# Substitutions in a minibinder against a bacterial GTP-binding protein

A tryptophan sits on a β-strand of this target, a GTP-binding protein from Flavobacteriia, with valine and leucine side chains nearby and charged residues farther out. A 74-residue helical minibinder is designed to cover that surface. Every structure and binding outcome here is a prediction, with no affinity measurement behind it.

Target sequence: MIAKKVLLVGNFGVGKTSLIRRFVLNEFSEDYISTIGVRVSTKIVELNSEKIKLLIWDVAGTKDDEKVPKAYFLGASAAMYVFDLSREETYLNIKSQINTVKELSGLEYITVVGNKKDLLTSTELEKINKIISIPIDLVTSAKDDENVEDAFIALAKQCLK

Starting binder: QDEEEYEEVITLFYLFLSDLAEEGLLNNKQFQEIIELMAQMSNREEAEVFRQIKRRGLRKYKDIKDAIKDYLKR

Predicted structure:
């Protein structure tokens, strides 16, 4: 069985922890705030008969010009950038934030996830897709358990490329 | 409840390894080798081996690797 470090990054309050708890524990829970700015959860996934242990680094969201320690990015095989579909401020500068994650991690590709789909109509979602400066890979709802497994499977597939 | 406590301890373990890498005491290959040695371990087992590493004050790649291997021989 192989082990891969993966990162979840994004602004505070976008639901990164809720996505992880839904995927790892199959339950919806409110955000957990770590005093040290990160929490590691583990989950074994199976892809094409291969078992992969994901070391899921839940990196605390930052505000303003705060920077995530470079040490948190060391050895990451894939990363997911999570934004909140209901909060425009979480995707206004998303291209710049994605580029920062690429620079710090050395990853060529970052999985982009729009969370909290349950708060939007399909019309509102179409508008976001037209104005956002980058493609969205998946939209999710941790609350309704929509596309959560698909998002983490996509992340695991990136670890194998 | 016990699982959440193990998650807190393993978080500190991985931060400890990241700090060593930032200090130049581990390179990326050595970091990956350590996490793969632990791939079959549960969160409880990882937490137990970290307590041993911390108690013994181990900070060098070879000593950490050997402690993990010794734990796996039990």
């Amino acid at each position: 069985m192989i082990a891969k470090k993966v990162l979840l990054v994004g602004n505070f309050g976008v639901g990164k922890t809720s996505l992880i708890r839904r995927f790892v524990l199959n339950e919806f829970s409110e955000d957990y705030i770590s005093t040290i700015g990160v929490r590691v959860s583990t989950k074994i996934v199976e892809l094409n008969s291969e078992k992969i242990k994901l070391l899921i680094w839940d990196v605390a969201g930052t505000k303003d010009d705060e920077k995530v320690p470079k040490a948190y990015f060391l050895g990451a095989s894939a990363a997911m950038y999570v934004f909140d579909l209901s909060r425009e401020e979480t995707y206004l500068n998303i291209k710049s934030q994605i580029n920062t994650v690429k620079e710090l991690s050395g990853l060529e590709y970052i999985t982009v996830v729009g969370n909290k789909k349950d708060l939007l109509t399909s019309t509102e979602l179409e508008k976001i897709n037209k104005i956002i400066s980058i493609p969205i890979d998946l939209v999710t709802s941790a609350k309704d358990d929509e596309n959560v497994e698909d998002a983490f499977i996509a992340l695991a597939k990136q670890c194998l490329k | 409840q016990d699982e959440e406590e193990y998650e807190e301890v393993i978080t500190l373990f991985y931060l400890f390894l990241s700090d060593l890498a930032e200090e130049g005491l581990l390179n990326n290959k050595q970091f990956q080798e350590i996490i793969e040695l632990m791939a079959q371990m549960s969160n409880r087992e990882e937490a137990e081996v970290f307590r041993q590493i911390k108690r013994r004050g181990l900070r060098k790649y070879k000593d950490i690797k050997d402690a993990i291997k010794d734990y796996l021989k039990r």

The binder's first helix lies across the target's Val38, Val40 and Trp57, its second runs past Ala3 and Leu55, and its third reaches Thr42 and Lys53. Each mutant carries one substitution in the binder and is compared with the incumbent, the best design so far.

## E8R

Set against the incumbent, E8R is predicted to be a weaker binder. Glu8, in the first helix, hydrogen-bonds to the target's Tyr32, whereas arginine finds no steady partner. The binder's Glu4 also loses its backbone hydrogen bond to the target's Arg39. A carboxylate probably suits the tyrosine hydroxyl better.

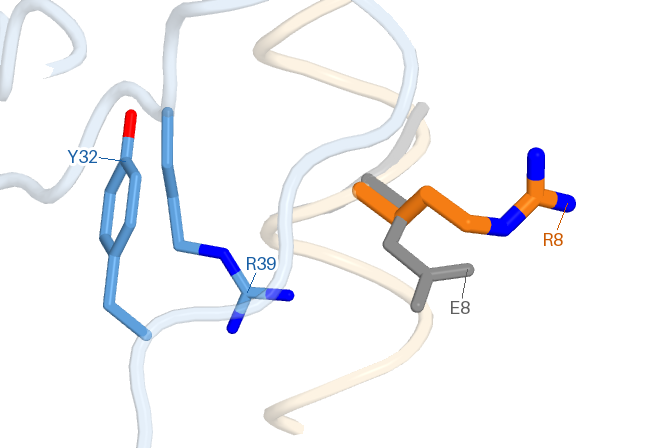
E8R near the target's Tyr32 and Arg39, with the old side chain gray, the new one orange and target residues blue. These views use one predicted model apiece and draw its polar contacts as dashes; the discussion ignores those that don't recur across predictions.

## T11Q

T11Q is strongly unfavorable for predicted binding. Thr11, in the first helix, rests against the target's Val38 and Arg39 and hydrogen-bonds to the backbone of Val40. Glutamine keeps that bond but loses the packing, while the binder's Glu4 and Glu7 let go of the target's Arg39 and Ser41, respectively. Threonine's compact, branched shape seems to matter.

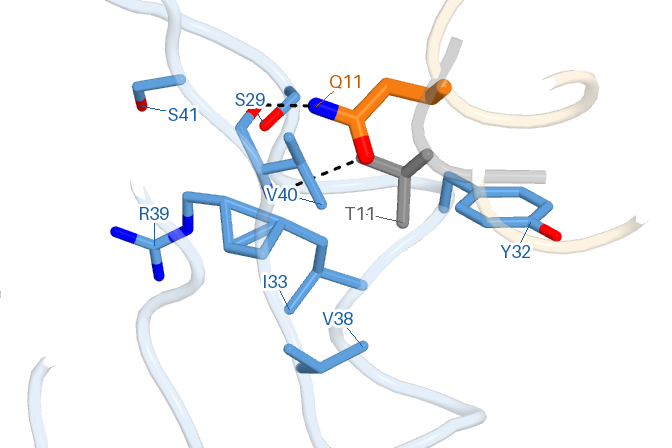
T11Q with the target's Val38, Arg39, Val40 and surrounding residues.

## I35E

I35E performs worse than the incumbent in the prediction. Both isoleucine and glutamate reach the target's Leu55 from the second helix, but the mutant loses contacts with the target's Ala3, Lys53 and Gly75. A new contact between the binder's Leu15 and the target's Trp57 does not compensate. Placing a charge against leucine is the likely cost.

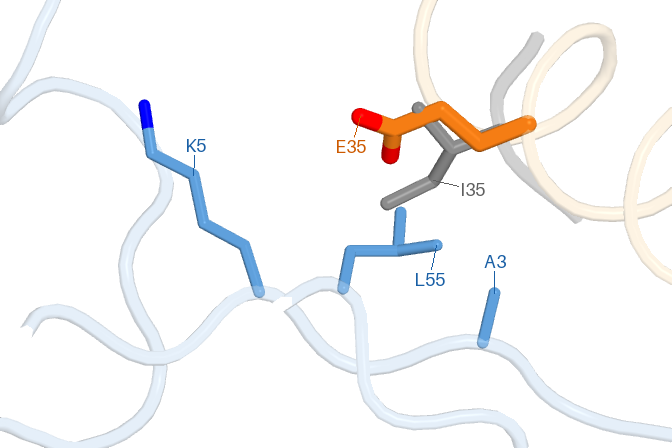
I35E beside the target's Ala3, Lys5 and Leu55.

## Y14L

Y14L is expected to bind far more weakly than the incumbent. Tyr14 extends from the first helix onto the target's hydrophobic patch of Val40, Leu55 and Trp57. With leucine, the binder cannot be placed reliably on the target, suggesting that hydrophobicity alone is not enough here.

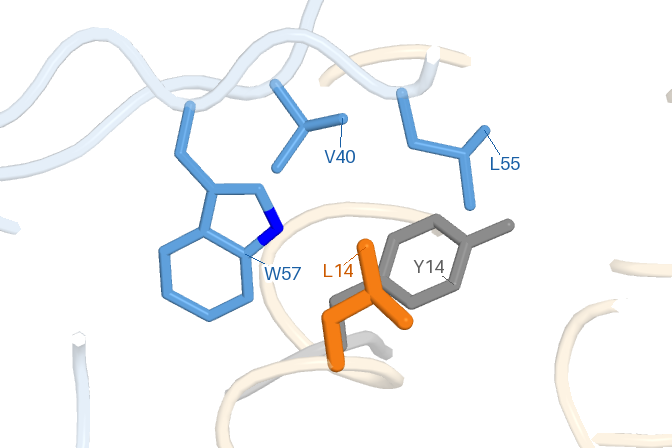
Y14L at the target's Val40, Leu55 and Trp57.

## A21H

A21H is very unfavorable for modelled binding. Ala21, in the first helix, sits against the target's Leu74, which histidine only grazes. Contacts with the target's Met1, Lys53 and Gly75 also disappear. A rigid, polar ring may be a poor match for this leucine.

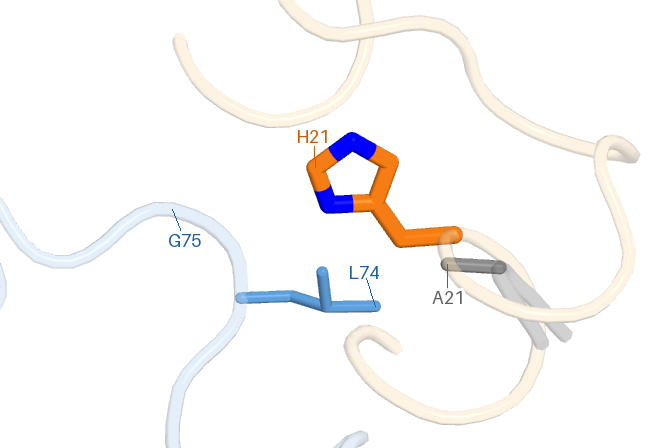
A21H next to the target's Leu74 and Gly75.

## E4F

E4F is predicted to perform about on par with the incumbent. Near the start of the first helix, it trades Glu4's backbone hydrogen bond with the target's Arg39 for a hydrophobic contact with the target's Leu25. The two may roughly cancel, and the substitution is not kept.

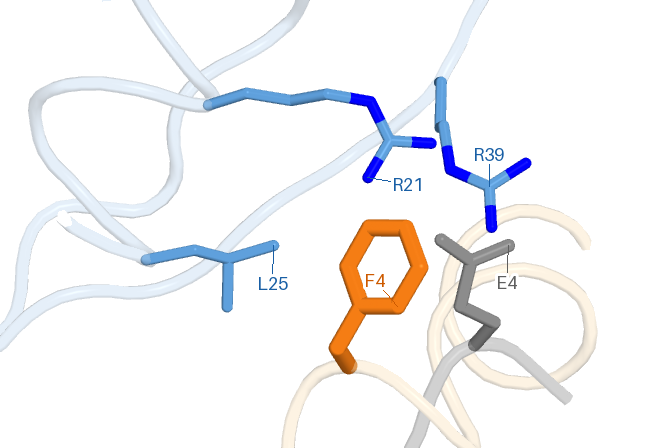
E4F among the target's Arg21, Leu25 and Arg39.

## Y14I

Compared with the incumbent, Y14I is a much weaker binder in the prediction. As with leucine, no dependable arrangement of the complex emerges. Neither aliphatic side chain appears able to replace tyrosine across the target's Val40, Leu55 and Trp57.

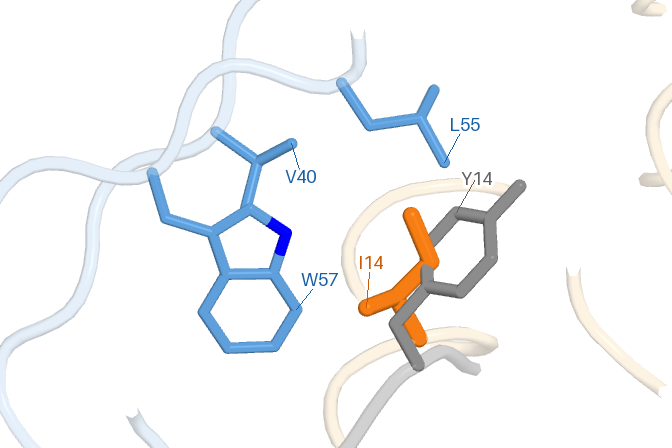
Y14I at the target's Val40, Leu55 and Trp57.

## E8P

E8P is highly unfavorable for computed binding. Like arginine, proline gives up the hydrogen bond to the target's Tyr32, and contacts with the target's Arg39 and Gly75 go too. Proline also lacks the backbone NH that helps hold a helix together, which may explain the larger penalty.

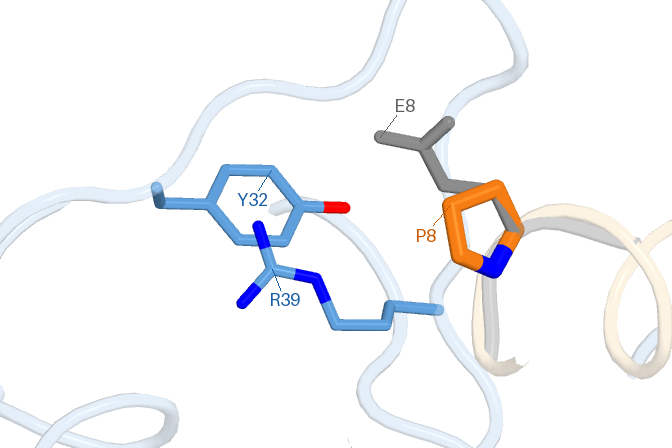
E8P near the target's Tyr32 and Arg39.

## Y14F

Y14F fares far worse than the incumbent in the prediction. Phenylalanine still covers the target's Val40, Leu55 and Trp57, and other binder residues gain contacts with its Val40, Tyr72 and Gly75. However, the binder's Met38 and Met41 lose their backbone hydrogen bonds to the target's Lys53, and its Gln40 leaves the target's Met1.

The tyrosine hydroxyl may help seat the binder, but it has no evident partner on the target, so the contacts leave its role unexplained.

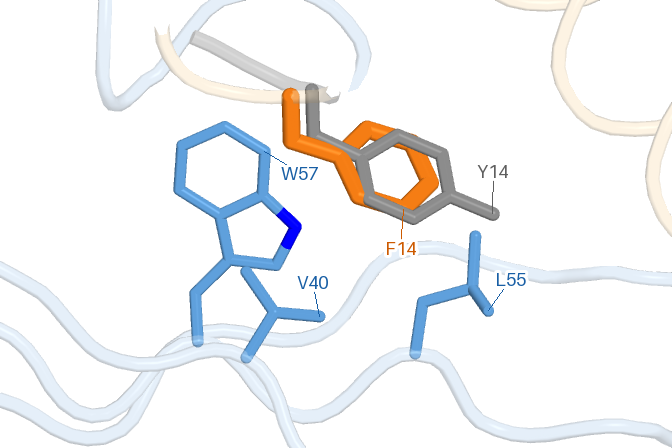
Y14F against the target's Val40, Leu55 and Trp57.

## E46A

E46A is predicted to be a far weaker binder than the incumbent. Glu46, in the third helix, forms a salt bridge with the target's Lys53, while alanine makes no lasting contact. The binder's Met38 loses its bond to that same lysine, and contacts with the target's Met1 and Gly75 lapse. The charge pair plausibly anchors this end of the interface.

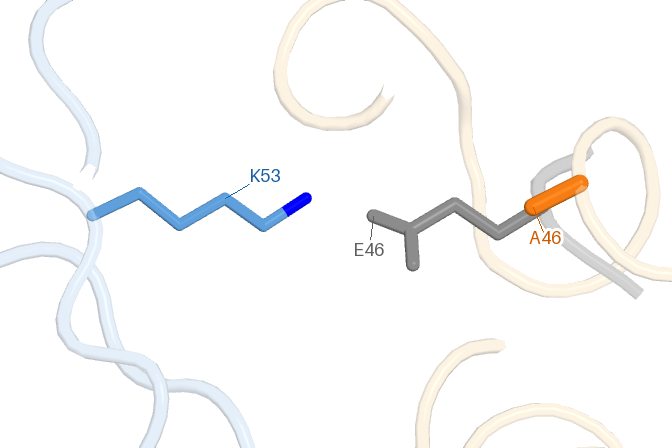
E46A opposite the target's Lys53.

## A21D

A21D is severely unfavorable for predicted binding. Where alanine meets the target's Leu74, aspartate leaves the complex without a trustworthy model. Together with histidine, it suggests that polar groups are unwelcome against this nonpolar side chain.

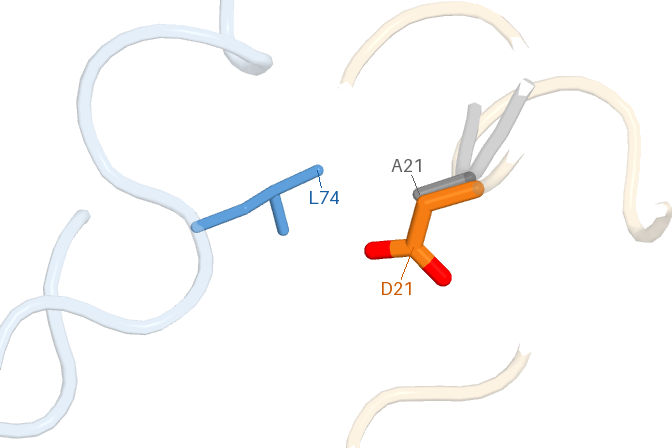
A21D beside the target's Leu74.

## A39S

A39S is computed to perform much worse than the incumbent. Ala39, in the second helix, lightly brushes the target's Met1, Ile2, Ala3 and Lys53. Serine adds a hydrogen bond to the Met1 backbone, and the binder's Ile35 gains contact with the target's Ala3. Yet the binder's Thr11, Met38 and Gln40 lose contacts with the target's Arg39, Lys53 and Met1, respectively. Accommodating the hydroxyl may shift the binder.

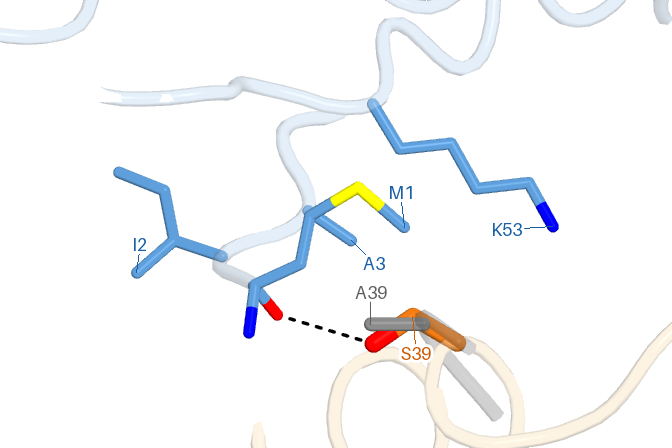
A39S among the target's Met1, Ile2, Ala3 and Lys53.

## I10S

Relative to the incumbent, I10S is expected to be a much weaker binder. Ile10 only skims the target's Val40 and Thr42, and serine makes no steady contact. Elsewhere along the first helix, contacts with the target's Arg39, Ser41 and Tyr72 are lost, while one with its Ile36 appears. Isoleucine may help position this helix despite touching the target so little.

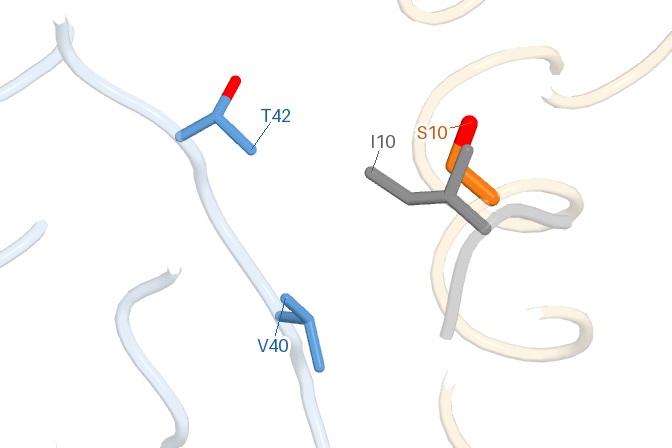
I10S near the target's Val40 and Thr42.

## Q32S

Q32S is roughly neutral for predicted binding. Gln32, in the second helix, hydrogen-bonds to the backbone of the target's Ala3, and the shorter serine has no steady contact. That bond seems to contribute little, and the incumbent stays.

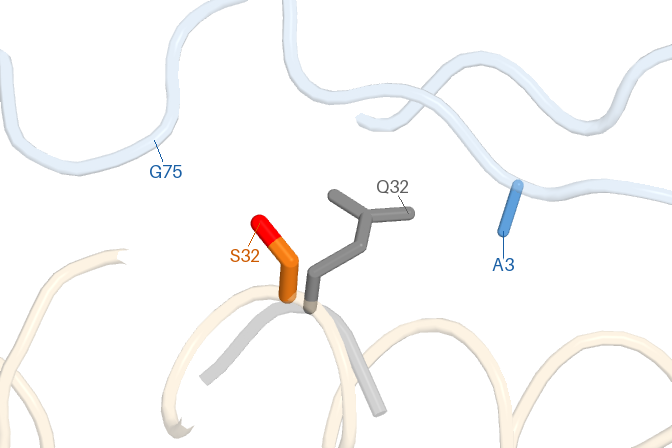
Q32S near the target's Ala3 and Gly75.

## E36N

E36N performs better than the incumbent in the prediction. Glu36, in the second helix, hardly reaches the target's Ala3. Asparagine hydrogen-bonds to that residue's backbone and nestles against the target's Ile2. The binder's Leu15, Ile35 and Ala39 also gain contacts with the target's Trp57, Ala3 and Met1, respectively.

A short, neutral amide can both donate and accept hydrogen bonds, which probably suits this exposed strand. The mutant becomes the incumbent.

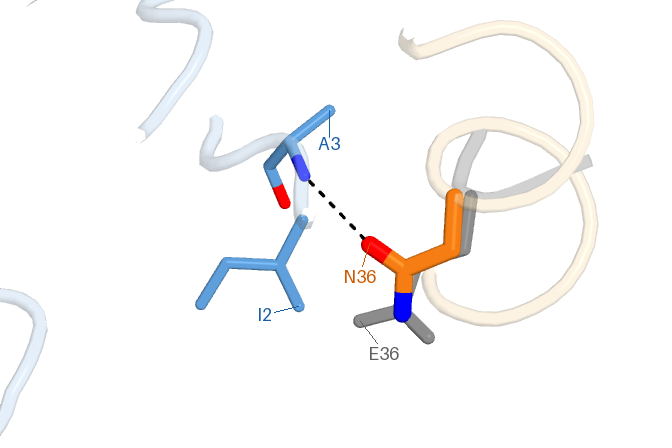
E36N alongside the target's Ile2 and Ala3.

## A21L

Set against the E36N incumbent, A21L is predicted to be a stronger binder. In this background Ala21 only brushes the target's Leu74. Leucine makes proper contact, and the binder's Glu22 joins it there, although Glu4 loses its backbone bond to the target's Arg39.

Given the histidine and aspartate results, the position appears to have room for a larger side chain of aliphatic character. A21L is carried forward.

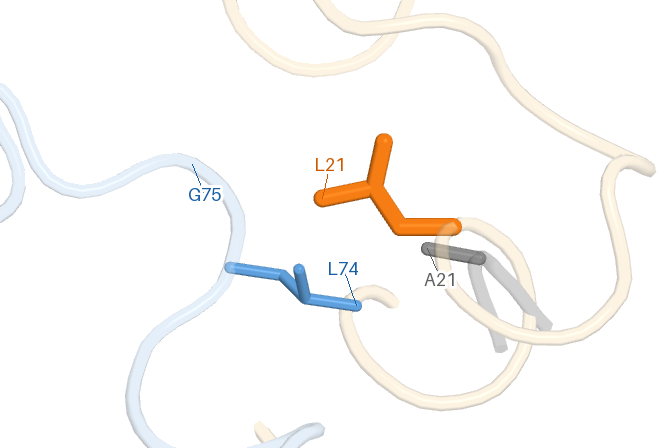
A21L next to the target's Leu74 and Gly75.

## The final design

The best design combines E36N and A21L. It is predicted to bind far better than the starting sequence, with a confidently modelled interface.

Final binder: QDEEEYEEVITLFYLFLSDLLEEGLLNNKQFQEIINLMAQMSNREEAEVFRQIKRRGLRKYKDIKDAIKDYLKR

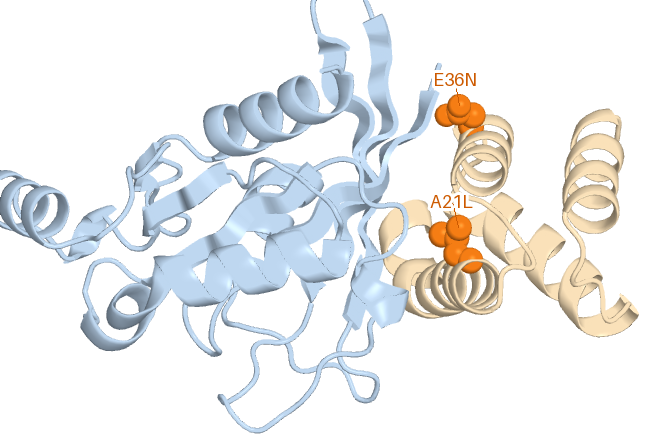
The final complex, with the target pale blue, the binder pale orange and the substituted side chains as orange spheres.

## What this target wants

At the center, the predictions favor tyrosine at binder position 14, over the target's Val40, Leu55 and Trp57. Even phenylalanine is a poor replacement. They also favor compact threonine at 11, against the target's Val38 to Val40, with isoleucine at 10 and 35 and alanine at 39.

Around that core, they favor leucine at binder position 21 for the target's Leu74, asparagine at 36 for its Ala3 backbone, and glutamate at 46 for its Lys53. Glutamate also beats both alternatives at 8, although its bond to the target's Tyr32 is not evident in the final model. Binder positions 4 and 32 tolerate the substitutions tried.

The predictions disfavor polar or charged side chains against the target's Leu55 and Leu74, proline at position 8 of the binder's first helix, and substitutions that add a local hydrogen bond while loosening contacts elsewhere.